# Editing a minibinder against a Bacteroidales DUF4417 protein

The binder covered a broad surface of its target, a DUF4417 domain-containing protein from Bacteroidales. That surface was built mostly from loops, along with several strand and helix residues, and it mixed aromatic and aliphatic side chains with polar groups and exposed backbone. The binder was a 68-residue miniprotein with three helices.

Target sequence, possibly a single domain of the protein: MYNGELYIPDCLFPTDNPLEIPCLLSDVQPQYIEIPFYCFGEQARTTNMNGRGTLHFYTDDYRFRSIYEKPEKILKYNPGSIIEPNFSLSNDTPIAFGMQAIYKKRFLARAMQEKGIGVFVDLNVAPKFYKLNLMGVPKVTHHSPQEGVQTD

Starting binder sequence: MTIDELRELVDSGEVKLAEDFARLQLDVLAESEANGEIYDDVGLAKKKRAEELEERLRQQAEERRRRR

Structure prediction before any mutation:
Amino acid sequence: MYNGELYIPDCLFPTDNPLEIPCLLSDVQPQYIEIPFYCFGEQARTTNMNGRGTLHFYTDDYRFRSIYEKPEKILKYNPGSIIEPNFSLSNDTPIAFGMQAIYKKRFLARAMQEKGIGVFVDLNVAPKFYKLNLMGVPKVTHHSPQEGVQTD
Amino acid sequence: MTIDELRELVDSGEVKLAEDFARLQLDVLAESEANGEIYDDVGLAKKKRAEELEERLRQQAEERRRRR
């Protein structure tokens, strides 16, 4: 649903961080990237991956600029899994814009998980964003008010 | 956060990632820094990394298929 200048999704996903960046589901993350590899926007528009392989976004941003507002463009590929759309982030990008870029890719990733599509986290960000880019990435559950609880 | 700190989070399992792909991404980022490639020219750097990542992913997948 689009309502003007800012796309507001019909639903919001759970978050575990102060920026409300969506959490990914840990139990549906594939362990290995599978071939064939397809690059979004560089394949025929009628390409159907038949629930297999990996769709990635390591290409020019203009090819997927609107994907946050139109996630059905991913669904029509029918991929087995995706790598998160890599909205470009440089050391010159203001942190606020980086928060938006990371929100958009993490929201898309969680939305794809809800459709049964595997998701791989994109780590290809400038060093300025390494820590921010981990928001919403699942952690091993260590319940430790003081980090003293063992998990073995 | 440095790339070494990020690698430690991946290696320790503190964050739940597909470890082989995560390490591959970190290797590419570290090699880019070592070669003097900087994020200030994001468009060119991104294309180089995308091509390298795809080739390394293909090699990883082929090796896994042949290994056993």

All structures and effects described here came from computation, and none was measured in an experiment. Each trial edited the best design so far, called the incumbent, and was compared with it.

## Trial 1: V15L

V15L was predicted to be neutral. Binder Val15, in the loop after the first helix, had only grazed the target's Val137, Pro138 and Lys139. The longer leucine settled against Val137, and elsewhere binder Lys46 picked up a contact with target Tyr58. The added hydrophobic contact brought no clear advantage, and the starting design remained the incumbent.

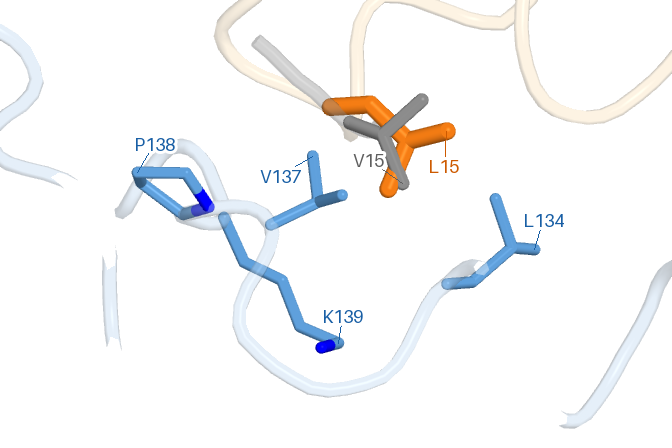
V15L near target Leu134, Val137, Pro138 and Lys139, with the old side chain in gray, the new one in orange and target residues in blue. In every panel, a dashed line is a polar contact in that particular model; the text goes by what most predictions agree on, which may be fewer bonds.

## Trial 2: Y39E+D40S

The pair Y39E+D40S was also predicted to be neutral. In the loop before the binder's third helix, Tyr39 had rested on target Val125, Ala126 and Pro127, while Asp40 sat near the like-charged target Asp92. Glu39 gave up that packing and only brushed target Asn91, and Ser40 had no stable partner. Binder Ile38 came to lie against target Pro127. Its contact and the removal of a repulsion may have offset the lost ring, or this loop may simply have mattered little. Neither edit was kept.

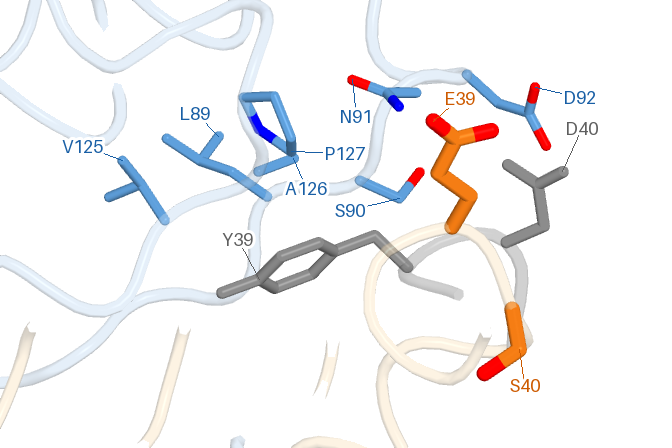
Y39E+D40S with target Asn91, Asp92, Val125, Ala126 and Pro127.

## Trial 3: L17T+K47R

L17T+K47R was predicted to be strongly deleterious. Binder Leu17, in the first loop, had nestled against target Val121 and Val137, whereas Lys47 in the third helix had no consistent contact. The variant could not be placed on the target with confidence, so its contacts were unknown. Putting a short, polar threonine against two valines seemed a likelier cause than exchanging one positive side chain for another, but the edits were not tested separately. Both were discarded.

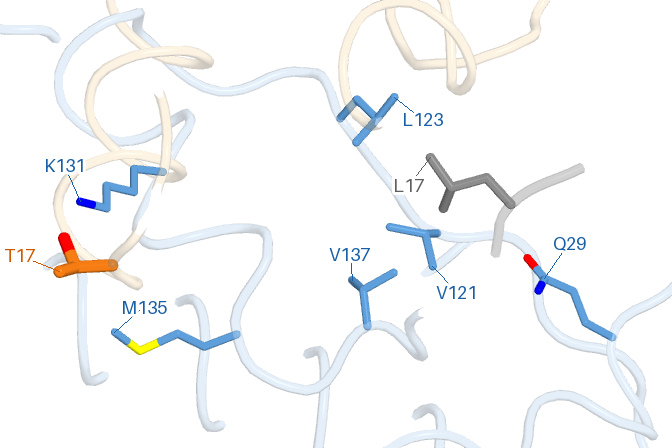
L17T laid onto the incumbent's pose, near target Val121, Leu123 and Val137.

## Trial 4: I3V+A50V

The predicted effect of I3V+A50V was neutral. Shortening Ile3 in the binder's first helix left only a faint contact with target Tyr130, although binder Leu29 now packed against that ring. In the third helix, Val50 lay against target Tyr58 just as alanine had. Binder Met1 lost contact with target Leu134, and binder Arg58 with target Phe37. Both edited sites appeared to tolerate a modest change in hydrophobic size, and the incumbent stayed.

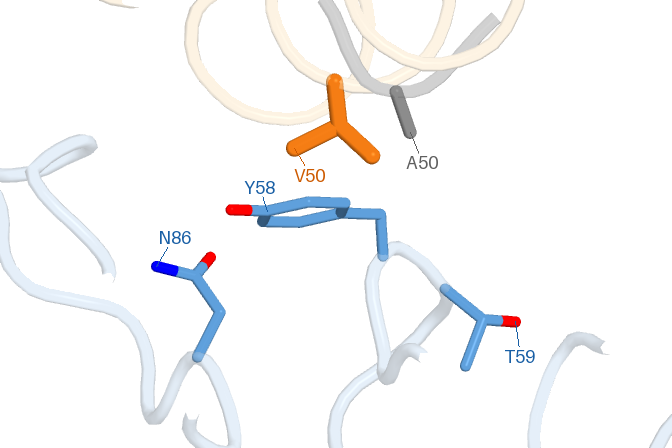
A50V beside target Tyr58, Thr59 and Asn86.

## Trial 5: V15E+A22L

Combining the edits as V15E+A22L was predicted to be strongly deleterious. Binder Val15 had lightly touched target Val137, Pro138 and Lys139, and Ala22 in the second helix had only just reached target Leu123. No reliable pose emerged for the variant. Glutamate may have brought a charge into a largely nonpolar spot that had accepted leucine, or Leu22 may have been too bulky for the space near target Leu123. The trial could not distinguish these explanations, and the pair was dropped.

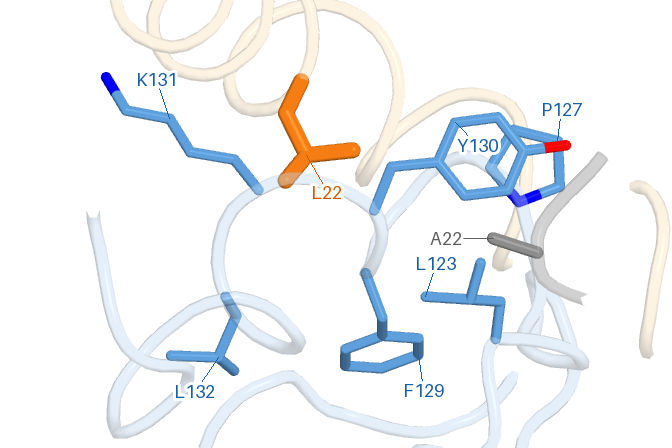
A22L laid onto the incumbent's pose, near target Leu123, Pro127 and Tyr130.

## Trial 6: K46G+K47Y

K46G+K47Y was predicted to be neutral. Lys46, in the binder's third helix, had formed a salt bridge with target Asp61 and hydrogen bonds to the Thr59 and Asn86 backbone and to Asn86 and Ser88. Glycine removed this network, leaving only marginal contact with target Asn86 and Asn124. Tyr47 leaned on target Thr59, where Lys47 had had no steady partner.

The tyrosine may have compensated for the loss. Alternatively, the lysine's bonds may have been worth less than they looked, since polar groups must shed water to pair up. The incumbent retained both lysines.

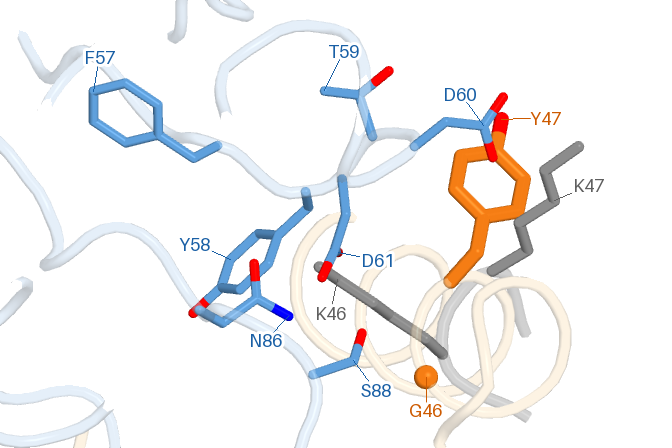
K46G+K47Y with target Thr59, Asp60, Asp61, Asn86 and Ser88.

## Trial 7: L57V

On its own, L57V was predicted to be neutral. Leu57 in the binder's third helix had packed against target Ile33 and Phe37, and the smaller valine still reached both. The neighboring binder Arg58 lost its contact with Phe37. This hydrophobic patch apparently did not need the full length of leucine, but valine offered no gain and was not adopted.

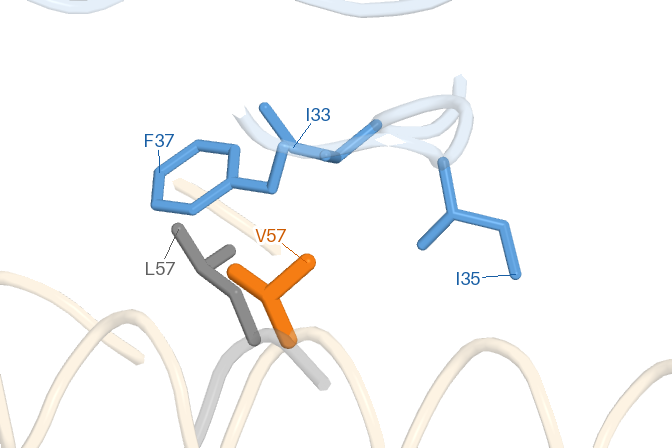
L57V against target Ile33, Ile35 and Phe37.

## Trial 8: D40G+L57I

A neutral effect was likewise predicted for D40G+L57I. Glycine removed the binder loop's negative charge near target Asp92 and made no lasting contact itself. Ile57 preserved the packing on target Ile33 and Phe37, while binder Arg58 again let go of Phe37. Leucine, valine and isoleucine thus seemed interchangeable at position 57, and neither pair that removed Asp40 had helped. The incumbent was unchanged.

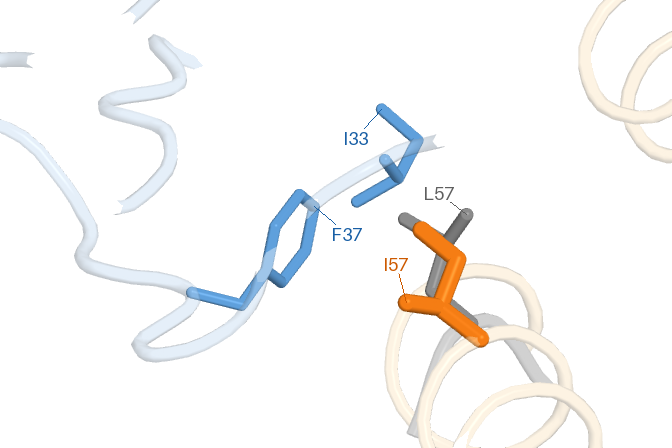
L57I against target Ile33 and Phe37.

## Trial 9: A61L

A61L was predicted to be neutral. Ala61, toward the end of the binder's third helix, had scarcely reached target Ile35, and leucine packed against it. Binder Lys46 also gained a contact with target Thr59. As with V15L, a larger hydrophobic side chain added packing without a clear benefit, perhaps because it lay at the rim of the interface. The edit was not carried forward.

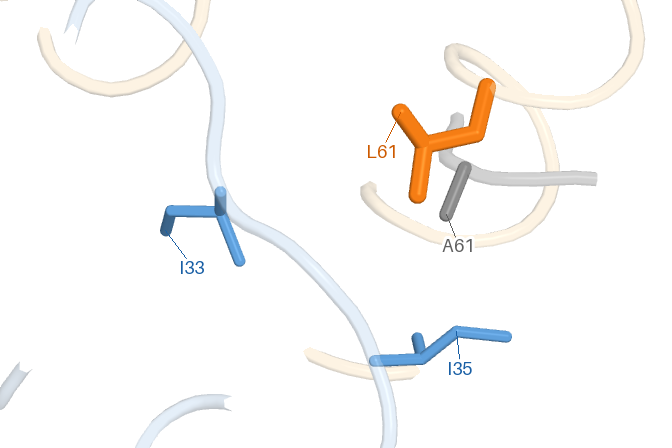
A61L near target Ile33 and Ile35.

## Trial 10: A18R+R49F

Together, the edits in A18R+R49F were predicted to be beneficial. Ala18, in the binder's first loop, had packed only on target Phe120. Arginine held that contact and extended to target Pro30 and Gln31. In the third helix, Arg49 had hardly touched target Asn124, whereas Phe49 packed against both Asn124 and Tyr58.

Elsewhere, the backbone of binder Gly43 gained a hydrogen bond to target Asp60, and binder Lys46 packed on target Tyr58 and Thr59. Binder Met1, Lys16 and Leu53 lost contacts with target Leu134, Lys139 and Tyr58, respectively.

Arginine's long chain can lie along a surface while its tip meets polar groups, and phenylalanine is a natural partner for a tyrosine ring. Either edit or both could have produced the gain. This variant became the incumbent.

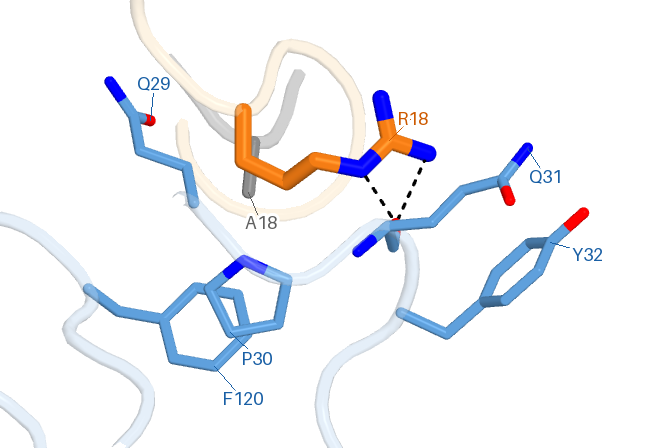
A18R with target Pro30, Gln31 and Phe120.

## Trial 11: L53M

Against the new incumbent, L53M was predicted to be deleterious. Leu53 in the binder's third helix had been in slight contact with target Phe37, and methionine found no steady partner. Along the same helix, binder Gly43 lost its hydrogen bond to target Asp60, Lys47 its salt bridge with target Glu42, and Ala50 its packing on target His56. New contacts from binder Met1 and Val15 to target Leu134, and from binder Lys16 to target Lys139, did not make up for the change. Leucine may have helped seat the helix despite its light direct contact, and it was retained.

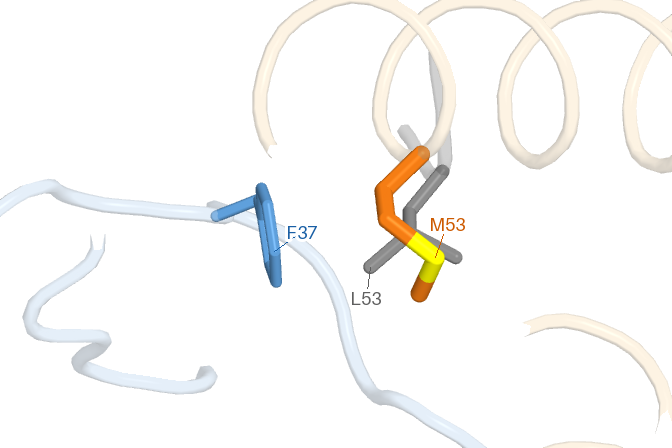
L53M near target Phe37.

## Trial 12: Y39W+L53F

Y39W+L53F was predicted to be deleterious as well. Binder Tyr39 had rested on target Ala126 and Pro127, and tryptophan shifted to Asn124, Val125 and Ala126. Phe53 reached target His56 and Ile83 instead of grazing Phe37, and binder Met1 regained target Leu134.

The same contacts from binder Gly43, Lys47 and Ala50 disappeared as with L53M. That recurrence suggested that replacing Leu53 with a longer or bulkier side chain disturbed the third helix's fit, although Trp39 may also have contributed. Neither edit was kept.

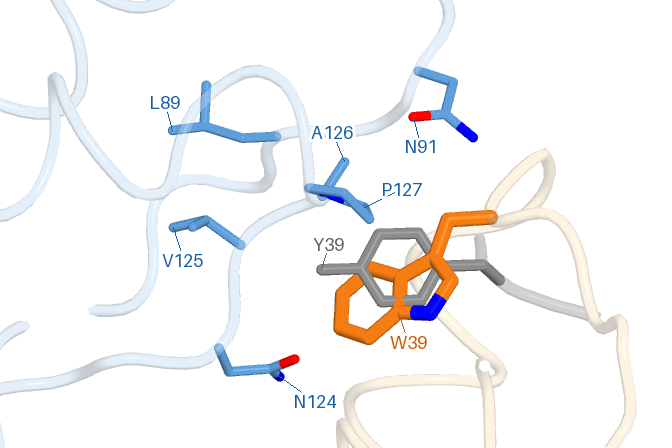
Y39W with target Asn124, Val125, Ala126 and Pro127.

## Trial 13: K16R

The conservative edit K16R was predicted to be neutral. Lys16, in the binder's first loop, had packed on target Ser26, Pro138 and Val140 and formed a backbone-to-backbone hydrogen bond with Pro138. Arginine preserved that bond and packed on target Pro138 and Lys139, while binder Leu53 moved against target Phe37. The main-chain bond, which does not require a particular side chain, may have been what counted here. The incumbent kept its lysine.

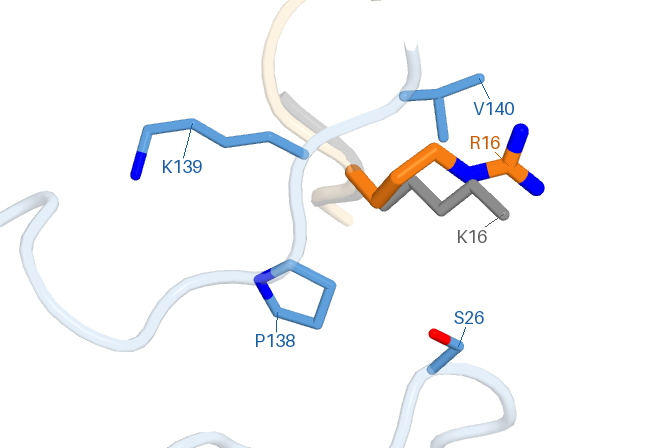
K16R with target Ser26, Pro138, Lys139 and Val140.

## Trial 14: Q25F+A50G

Q25F+A50G was predicted to be strongly deleterious. Gln25 in the binder's second helix had hydrogen-bonded to the backbone of target Val121 and Leu123 and packed on Leu123. Phenylalanine packed on target Ile83 and Leu123 but could not supply those bonds. Binder Ala50 had sat against target His56 and Tyr58, whereas glycine only skimmed Phe37 and Tyr58. Farther along the third helix, binder Glu54 lost its hydrogen bond to the target Phe37 backbone, and binder Leu57 lost contact with target Ile35.

Covering backbone groups without a bonding partner is generally costly, and glycine both removes packing and tends to weaken helices. Either effect could have explained the result, and both edits were discarded.

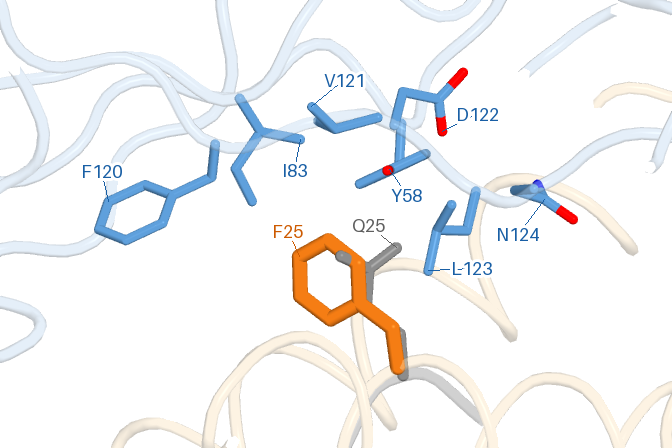
Q25F among target Ile83, Phe120, Val121 and Leu123.

## Trial 15: K16N

For K16N, the predicted effect was neutral. Asparagine kept the binder's backbone hydrogen bond and packing with target Pro138, but no longer reached Ser26 or Val140. Binder Arg18 also lost its packing on target Gln31 and Phe120. Together with K16R, this suggested that position 16 needed neither a long side chain nor a positive charge. The edit was not adopted.

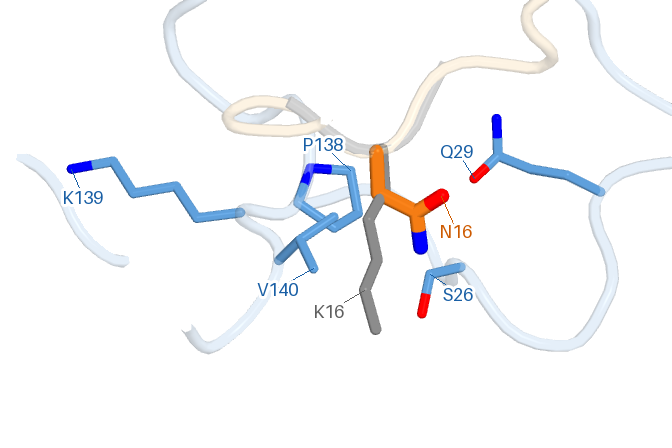
K16N with target Ser26, Pro138 and Val140.

## Trial 16: L29I

L29I was predicted to be beneficial. Leu29, in the binder's second helix, had packed on target Asn124, whereas isoleucine made only light contact with Leu123, Asn124 and Tyr130. Elsewhere, binder Leu53 came to pack on target Phe37. The contacts did not readily explain the gain, since Leu53 had made the same move in the neutral K16R trial. Isoleucine, which branches closer to the backbone, may have subtly changed how the helices sat. The variant became the incumbent.

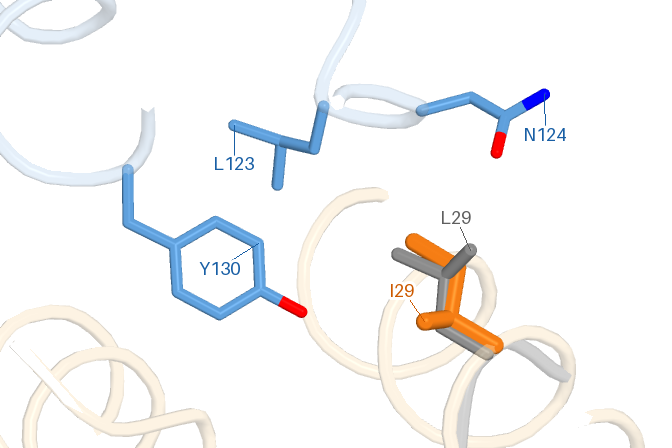
L29I near target Leu123, Asn124 and Tyr130.

## The final design

The best design overall carried A18R+L29I+R49F, and its predicted binding was much better than that of the starting design. Its interface was modelled with confidence, and in it binder Arg18 hydrogen-bonded to the backbone of target Pro30 and Gln31.

Final binder sequence: MTIDELRELVDSGEVKLREDFARLQLDVIAESEANGEIYDDVGLAKKKFAEELEERLRQQAEERRRRR

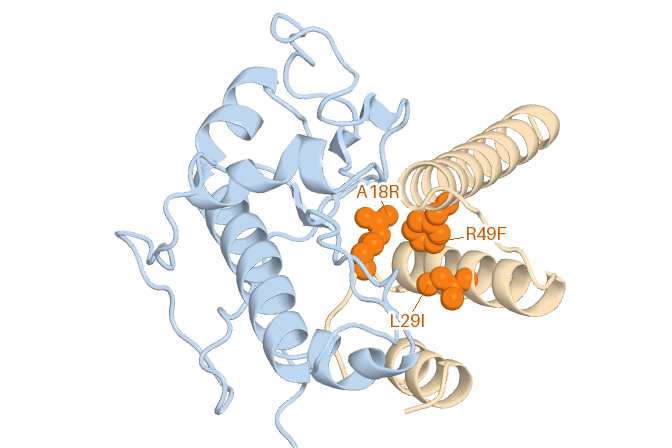
The whole final complex, with the target in pale blue, the binder in pale orange and the side chains that differ from the start as orange spheres.

## What this target wants from a binder

The predictions favored hydrophobic packing supported by hydrogen bonds to the target's backbone. Binder Leu17 covered target Val121 and Val137, and binder Phe21, which was never edited, covered Ile33, Phe37, Ile83 and Phe120. Binder Gln25 supplied polar partners for the backbone of target Val121 and Leu123, while binder residues 14 and 16 paired through their main chains with target Val140 and Pro138.

The favored additions were Arg18 reaching toward target Pro30 and Gln31 together with Phe49 against target Tyr58, followed by isoleucine at binder position 29. In the third helix, the predictions supported a small hydrophobic residue at 50, leucine at 53 and a branched aliphatic residue at 57. Position 16 was permissive, and enlarging residue 15 or 61 to leucine brought no clear gain.

The predictions argued against methionine at 53 and against the pairs Y39W+L53F, L17T+K47R, V15E+A22L and Q25F+A50G. Although blame within each pair remained unresolved, the cautious reading was to keep binder position 17 hydrophobic, 15 uncharged, 22 small and 25 able to hydrogen-bond, and to avoid glycine at 50 or extra bulk at 53.